# Minibinder mutations against kinesin light chain from Prymnesiophyceae

Target sequence, possibly a single domain: QLLQDKGDLTRAEALLGEALQGCRETLGDRDPKTLTSINNLSALLYAKGDLDGAEPLLREVVAGFRDTLGDGHPSTLSFIYGLASLLQEQGKLGEAIPLFREELEGCAARYGEEHKET

Starting binder: MSEEEKERILEAVRRRWEEFFRDQMSQLGKYIKSPSALRRLAEVFKRVFEKRIEIAEALLEEEQ

Here is the predicted structure of the unmutated complex.
């Protein structure tokens, strides 16, 4: 079972890498589909424990969404949390805490402005 | 900040993460076929979510 799961994850990683390369070539590095593809690979690597492999990918995702959607956009904030979580797992709390604060402050600002429906 | 406002912010944080988590697992499910592998990944991400709530609570406490 564990060997089958490891083999499935290895194959999935290869497929995600191929999908990412295709997105980069056809859509460019900053296209939302390319950034989503980068995140999918980063998330798999994170879950496998390859934090060093995941980090540069997730940094690219965050930078891409900051550039295209802005720092306060819900999608950007979600990926900032993902990067902060990865950094925390690596023991890099000095980098993680400011990012957690940015994400929380962004959610609070948007929620306060939009919360009249509930 | 009032206690009601803090609670609503934490609820919004939980809701956004649940949506983000579901979308992420849906995307990975296109490539990962083993149900047990998907369950193990989900457990990793659930622990990340639980820690986020603790961090959010601690950061909100600092504003007092």
């Amino acid at each position: 079972q564990l060997l089958q799961d490891k083999g499935d994850l290895t194959r999935a990683e290869a497929l995600l890498g191929e999908a990412l390369q295709g997105c980069r070539e056809t859509l460019g590095d900053r296209d939302p589909k390319t950034l989503t593809s980068i995140n999918n690979l980063s998330a798999l690597l994170y879950a496998k424990g390859d934090l060093d492999g995941a980090e540069p990918l997730l940094r690219e995702v965050v930078a891409g969404f900051r550039d295209t959607l802005g720092d306060g956009h819900p999608s950007t904030l979600s990926f900032i949390y993902g990067l902060a979580s990865l950094l925390q797992e690596q023991g890099k709390l000095g980098e993680a805490i400011p990012l957690f604060r940015e994400e929380l402050e962004g959610c609070a600002a948007r929620y306060g402005e939009e919360h009249k429906e509930t | 900040m009032s206690e009601e406002e803090k609670e609503r912010i934490l609820e919004a944080v939980r809701r956004r993460w649940e949506e983000f988590f579901r979308d992420q697992m849906s995307q990975l499910g296109k490539y990962i076929k083993s149900p047990s592998a998907l369950r193990r990944l989900a457990e990793v991400f659930k622990r990340v979510f639980e820690k986020r709530i603790e961090i959010a609570e601690a950061l909100l406490e600092e504003e007092q």

Every structure and effect on binding described here was computed, not measured in an experiment.

## Step 1: A37K, R52Q, L59W

These mutations all fell in binder helix 2. A37 had rested against target D5 and L9, R52 had engaged target Y81 and E103, and L59 had lain against target F100, R101 and L104. If all three were made, binding would probably be severely compromised. The variant could not be placed reliably. Larger side chains may have crowded two snug sites, but no single cause was isolated.

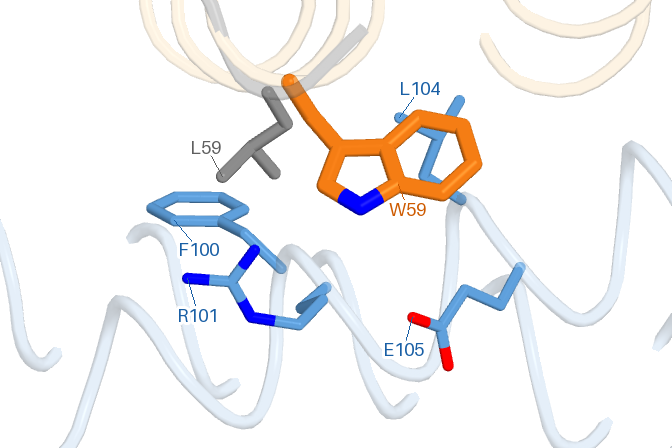
L59W overlaid on the starting pose near target F100, R101 and L104, with the old side chain gray, the new one orange and target residues blue. Each close-up shows one of several predicted models, with close polar atoms joined by dashes; the text follows the consensus of the predictions, so the two can differ.

## Step 2: F49I

F49, in binder helix 2, had only grazed target Y81. The F49I variant's affinity probably sank below the incumbent's. Isoleucine also grazed Y81, while binder L41, F45 and K51 each lost a contact. The branched side chain may have unsettled the helix's seating.

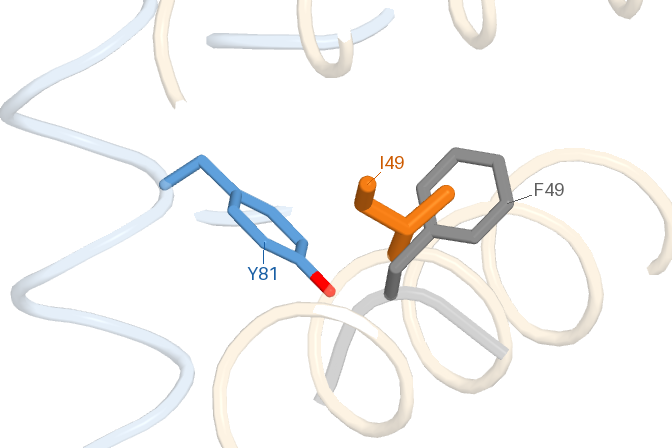
F49I beside target Y81.

## Step 3: R16W, Q24Y, L41F

In binder helix 1, R16 had hydrogen-bonded to target P74 and S78, and Q24 had touched target A43. In helix 2, L41 had met target L9 and A47. With these mutations applied, binding was presumably much reduced. W16 shifted to target C107, R110 and Y111, Y24 stayed on A43, and F41 added target L44. The extra aromatic contacts may not have repaid the lost hydrogen bonds and added bulk.

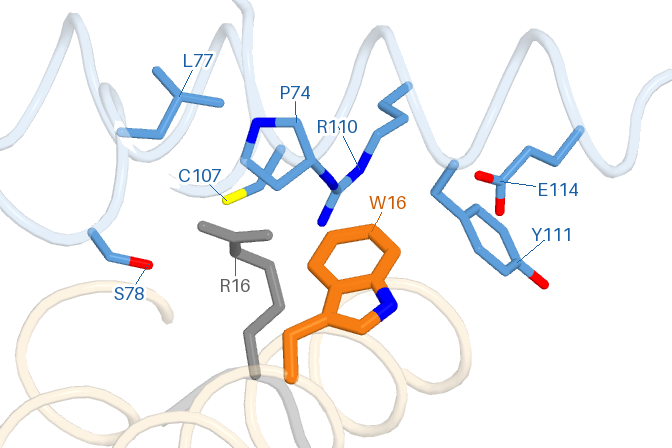
R16W among target P74, S78, C107, R110 and Y111.

## Step 4: V13I, Q24L, V44F

Binder V13, in helix 1, had brushed target L104, and Q24 had touched target A43. V44, in helix 2, had scarcely reached target Y46 and A47. The combination was probably a better binder and became the incumbent. I13 met target C107, L24 kept A43, and F44 settled against Y46 and A47. Fuller nonpolar coverage plausibly outweighed losses such as binder R16's hydrogen bond to target S78, though the credit could not be divided.

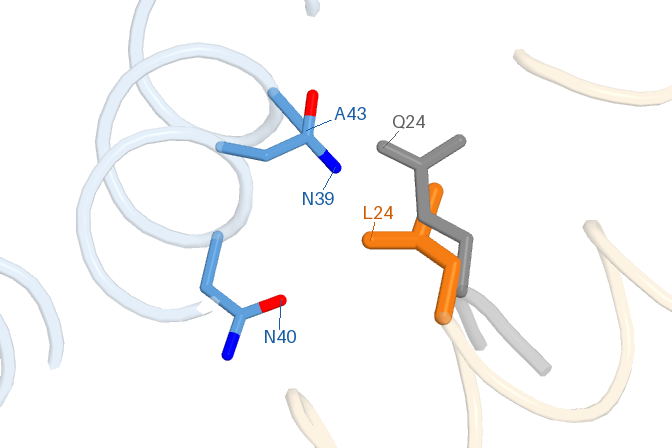
Q24L near target N39, N40 and A43.

## Step 5: R16M, F45I, L59R

Binder R16 now only skimmed target C107. F45, in helix 2, had covered target A43 and A47, and L59 had occupied the patch around target F100. If these mutations were made, binding would probably be badly weakened. No dependable pose emerged. Removing an aromatic ring and putting a positive charge near target R101 were both plausible costs.

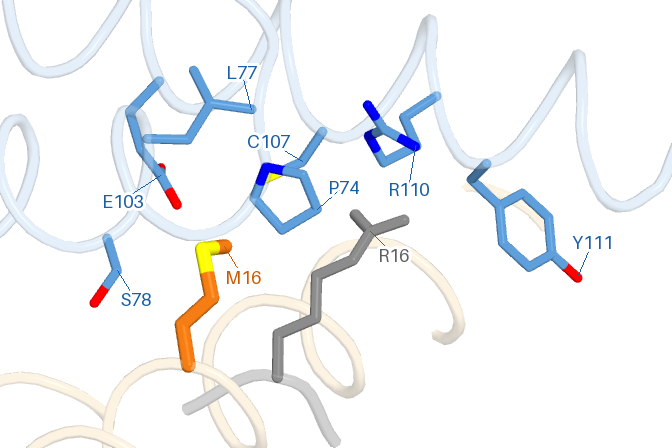
R16M near target P74, S78 and C107.

## Step 6: F20L

F20, in binder helix 1, had lain against target S78 and F79. The variant's affinity probably stayed level with the incumbent's, and the mutation was not kept. Leucine retained S78 but lost F79, suggesting that the ring was dispensable in this background.

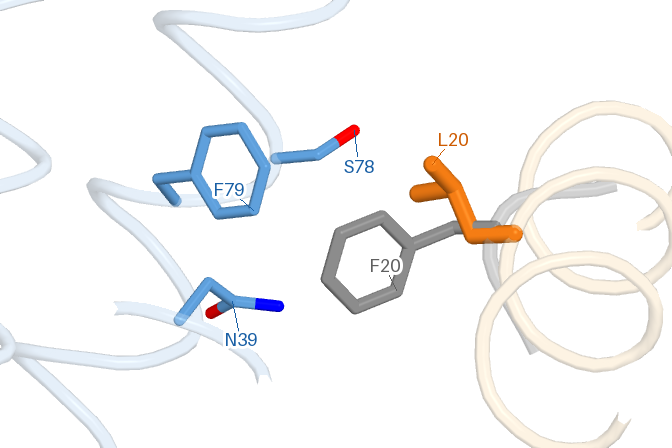
F20L beside target S78 and F79.

## Step 7: E62K

E62, near the end of binder helix 2, had formed a salt bridge with target R101. With E62K applied, binding was presumably maintained, and the incumbent stood. Lysine found no lasting partner, so the bridge seemed to contribute little, as is common for exposed ion pairs.

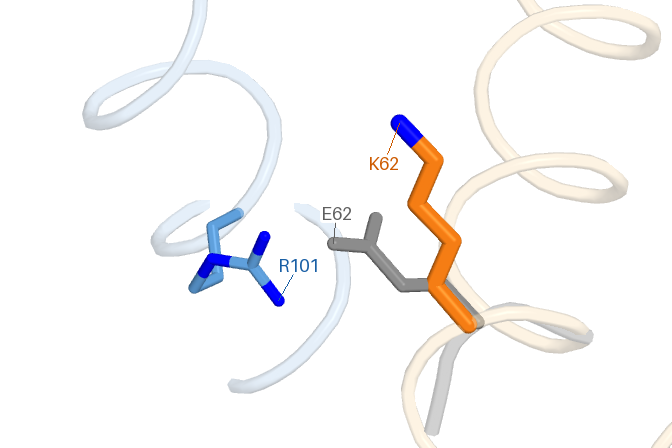
E62K near target R101.

## Step 8: R16D, I32R, S36N

Binder R16 had skimmed target C107, I32 in the loop had touched target L9, and S36 in helix 2 had hydrogen-bonded to target Q1 and D5. This was probably a far worse binder, and its placement was uncertain. Charging a nonpolar contact or disturbing the serine's hydrogen bonds could have been responsible, as could the charge reversal at position 16.

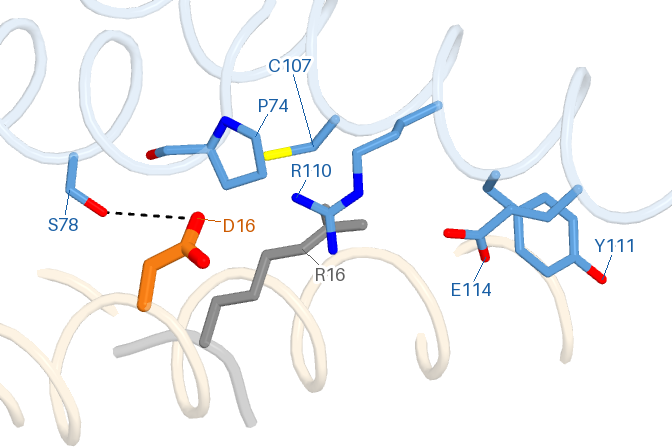
R16D near target P74, C107 and R110.

## Step 9: I13V, L41V, R52K

Binder I13 had contacted target C107, L41 target L44, and R52 target Y81 and E103. If these conservative mutations were made, binding would probably be about unchanged, so none was retained. V13 still reached C107, V41 met target L9 and A47, and K52 kept the E103 salt bridge while losing the hydrogen bond to Y81. Similar chemistry apparently sufficed.

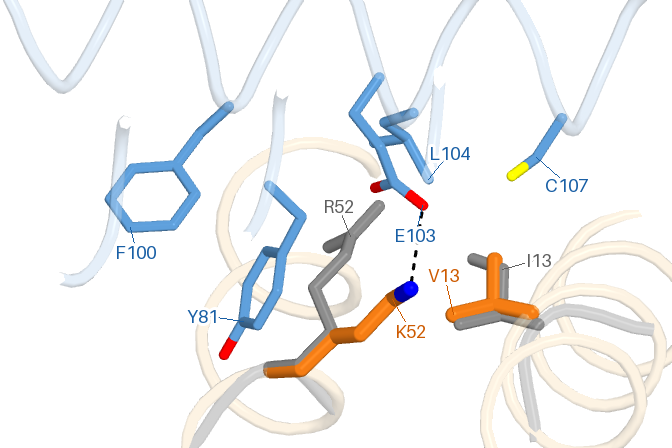
R52K and I13V near target Y81, E103 and C107.

## Step 10: L41W

Binder L41 had rested against target L44. The L41W variant's affinity probably fell far below the incumbent's. It yielded no trustworthy pose. Leucine and valine had both been accommodated, whereas phenylalanine had appeared in a poorly rated combination, so the site likely lacked room for a large ring.

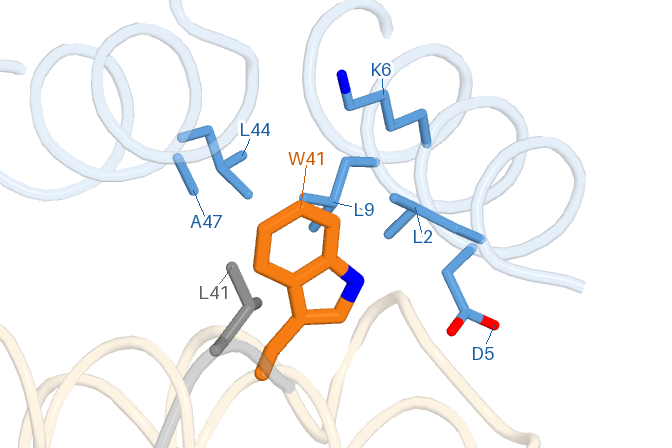
L41W among target L9, L44 and A47.

## Step 11: R52S

Binder R52 had leaned on and hydrogen-bonded to target Y81 and formed a salt bridge with target E103. With R52S applied, binding was presumably enhanced, and this variant became the incumbent. Serine hydrogen-bonded to target Y81 and S85 and touched F100, while binder I13 gained target Y81 and E103. Although a few contacts were lost elsewhere, the small polar side chain may have allowed a closer fit than arginine or lysine.

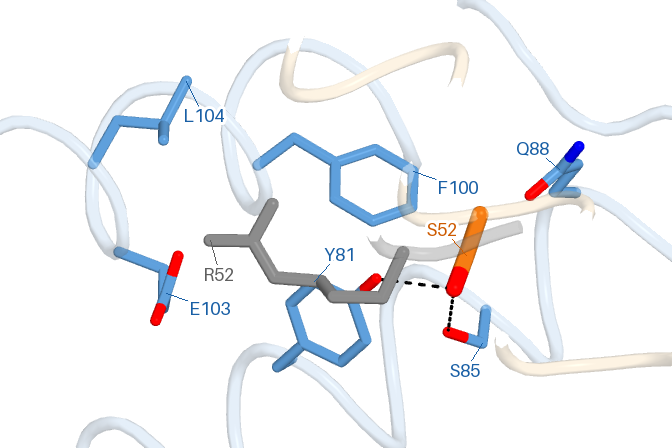
R52S among target Y81, S85, F100 and E103.

## Step 12: I9M, F20L, L28Q

Along binder helix 1, I9 had touched target A108, F20 target F79, and L28 target N40. The result was probably a much worse binder. M9 kept A108, L20 hardly reached target S78, and Q28 hydrogen-bonded to the N40 backbone. Binder I13 lost its new contacts. Since F20L alone had been tolerated earlier, the other mutations or their combination may have loosened the helix's fit.

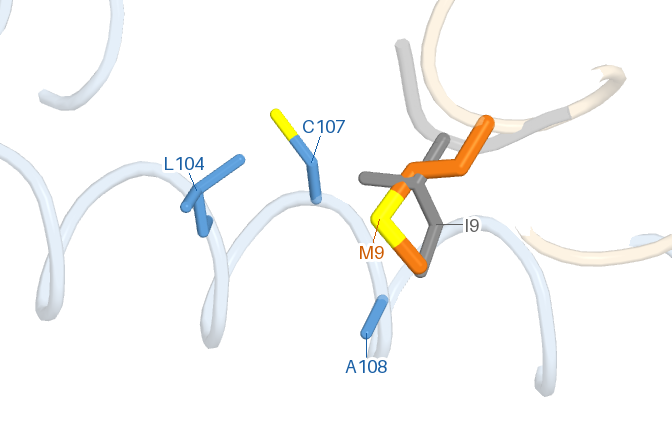
I9M near target L104, C107 and A108.

## Step 13: E63R

E63, near the binder's C-terminus, had sat close to the like-charged target E105. If E63R were made, binding would probably be untouched, and it was not adopted. Arginine did form a salt bridge with E105, but solvent exposure perhaps muted the benefit.

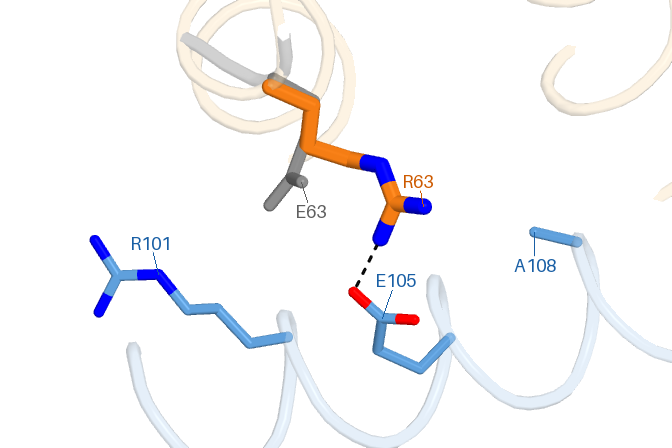
E63R near target R101 and E105.

## Step 14: E62S

Binder E62 had still been paired with target R101. The E62S variant's affinity probably matched the incumbent's, which stayed in place. Serine made no persistent contact, and binder E63 no longer sat near target E105. As with E62K, the bridge appeared expendable.

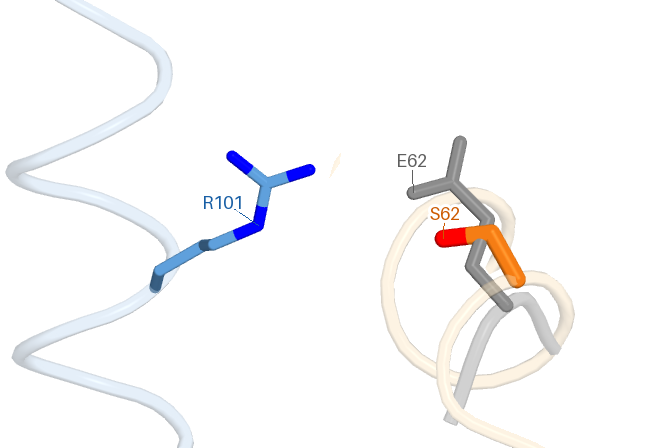
E62S near target R101.

## Step 15: E5D

E5, early in binder helix 1, had touched target Y111. With E5D applied, binding was presumably preserved, and the incumbent remained. The shorter aspartate scarcely reached Y111, but binder R8 gained a hydrogen bond to it, possibly compensating.

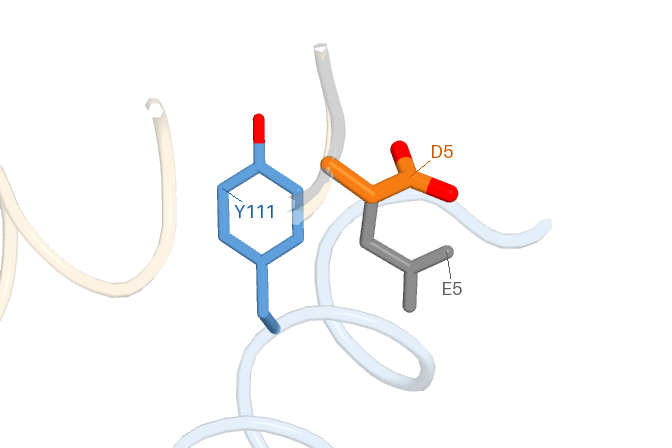
E5D beside target Y111.

## Step 16: F49H

In the incumbent, binder F49 had lain against target Y81. F49H was probably a better binder and was carried forward. Histidine kept that contact and added side-chain and backbone hydrogen bonds to Y81, while binder S52 gave up its own. Binder W17 also met Y81, and V48 reached target E89. A flat ring with polar atoms seemed to suit the tyrosine, consistent with isoleucine's poorer showing earlier.

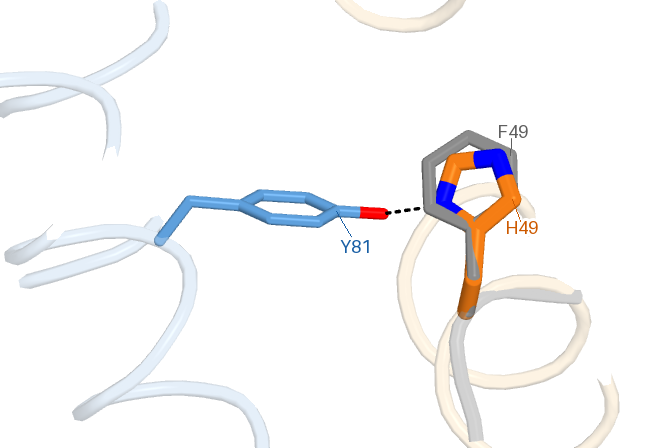
F49H beside target Y81.

## The final design

The best design carried V13I, Q24L, V44F, F49H and R52S. It was predicted to bind far better than the starting design, with a confidently modelled interface.

Final binder: MSEEEKERILEAIRRRWEEFFRDLMSQLGKYIKSPSALRRLAEFFKRVHEKSIEIAEALLEEEQ

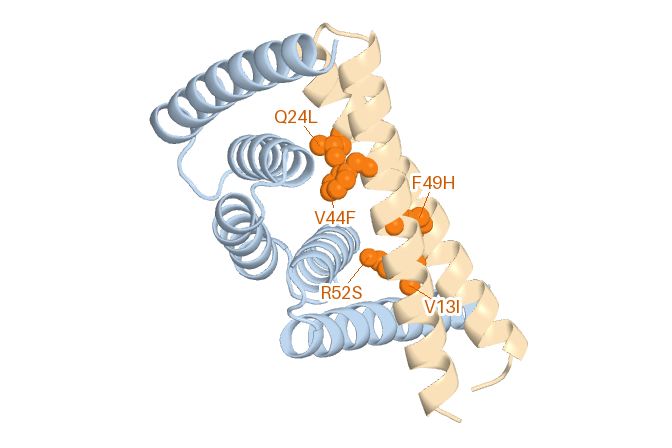
The final complex, with the target pale blue, the binder pale orange and side chains that differ from the start shown as orange spheres.

## What the predictions favored

The clearest gains centered on target Y81. The predictions favored a hydrogen-bonding ring at binder position 49 and a small polar residue at 52, with binder I13 and W17 alongside.

Nonpolar side chains carried much of the remaining interface. Binder L24, L41, F44 and F45 covered target A43, Y46 and A47, although L24 and F44 were favored only as part of a group with I13. Binder L59 lay against target I97, F100, R101 and L104, while binder Y31 and I32 covered target L9, A12, L15 and L16. Binder K33, S34, S36 and R40 supplied polar contacts to target Q1, D5 and D8, but were never tested singly.

The predictions argued against tryptophan at binder position 41 and isoleucine at 49. Replacing binder R16 or L59 always accompanied large predicted losses, but only in combinations, so that warning was weaker. Charges at binder positions 62 and 63 made little predicted difference, leaving close, well-sized contacts more promising than additional peripheral salt bridges.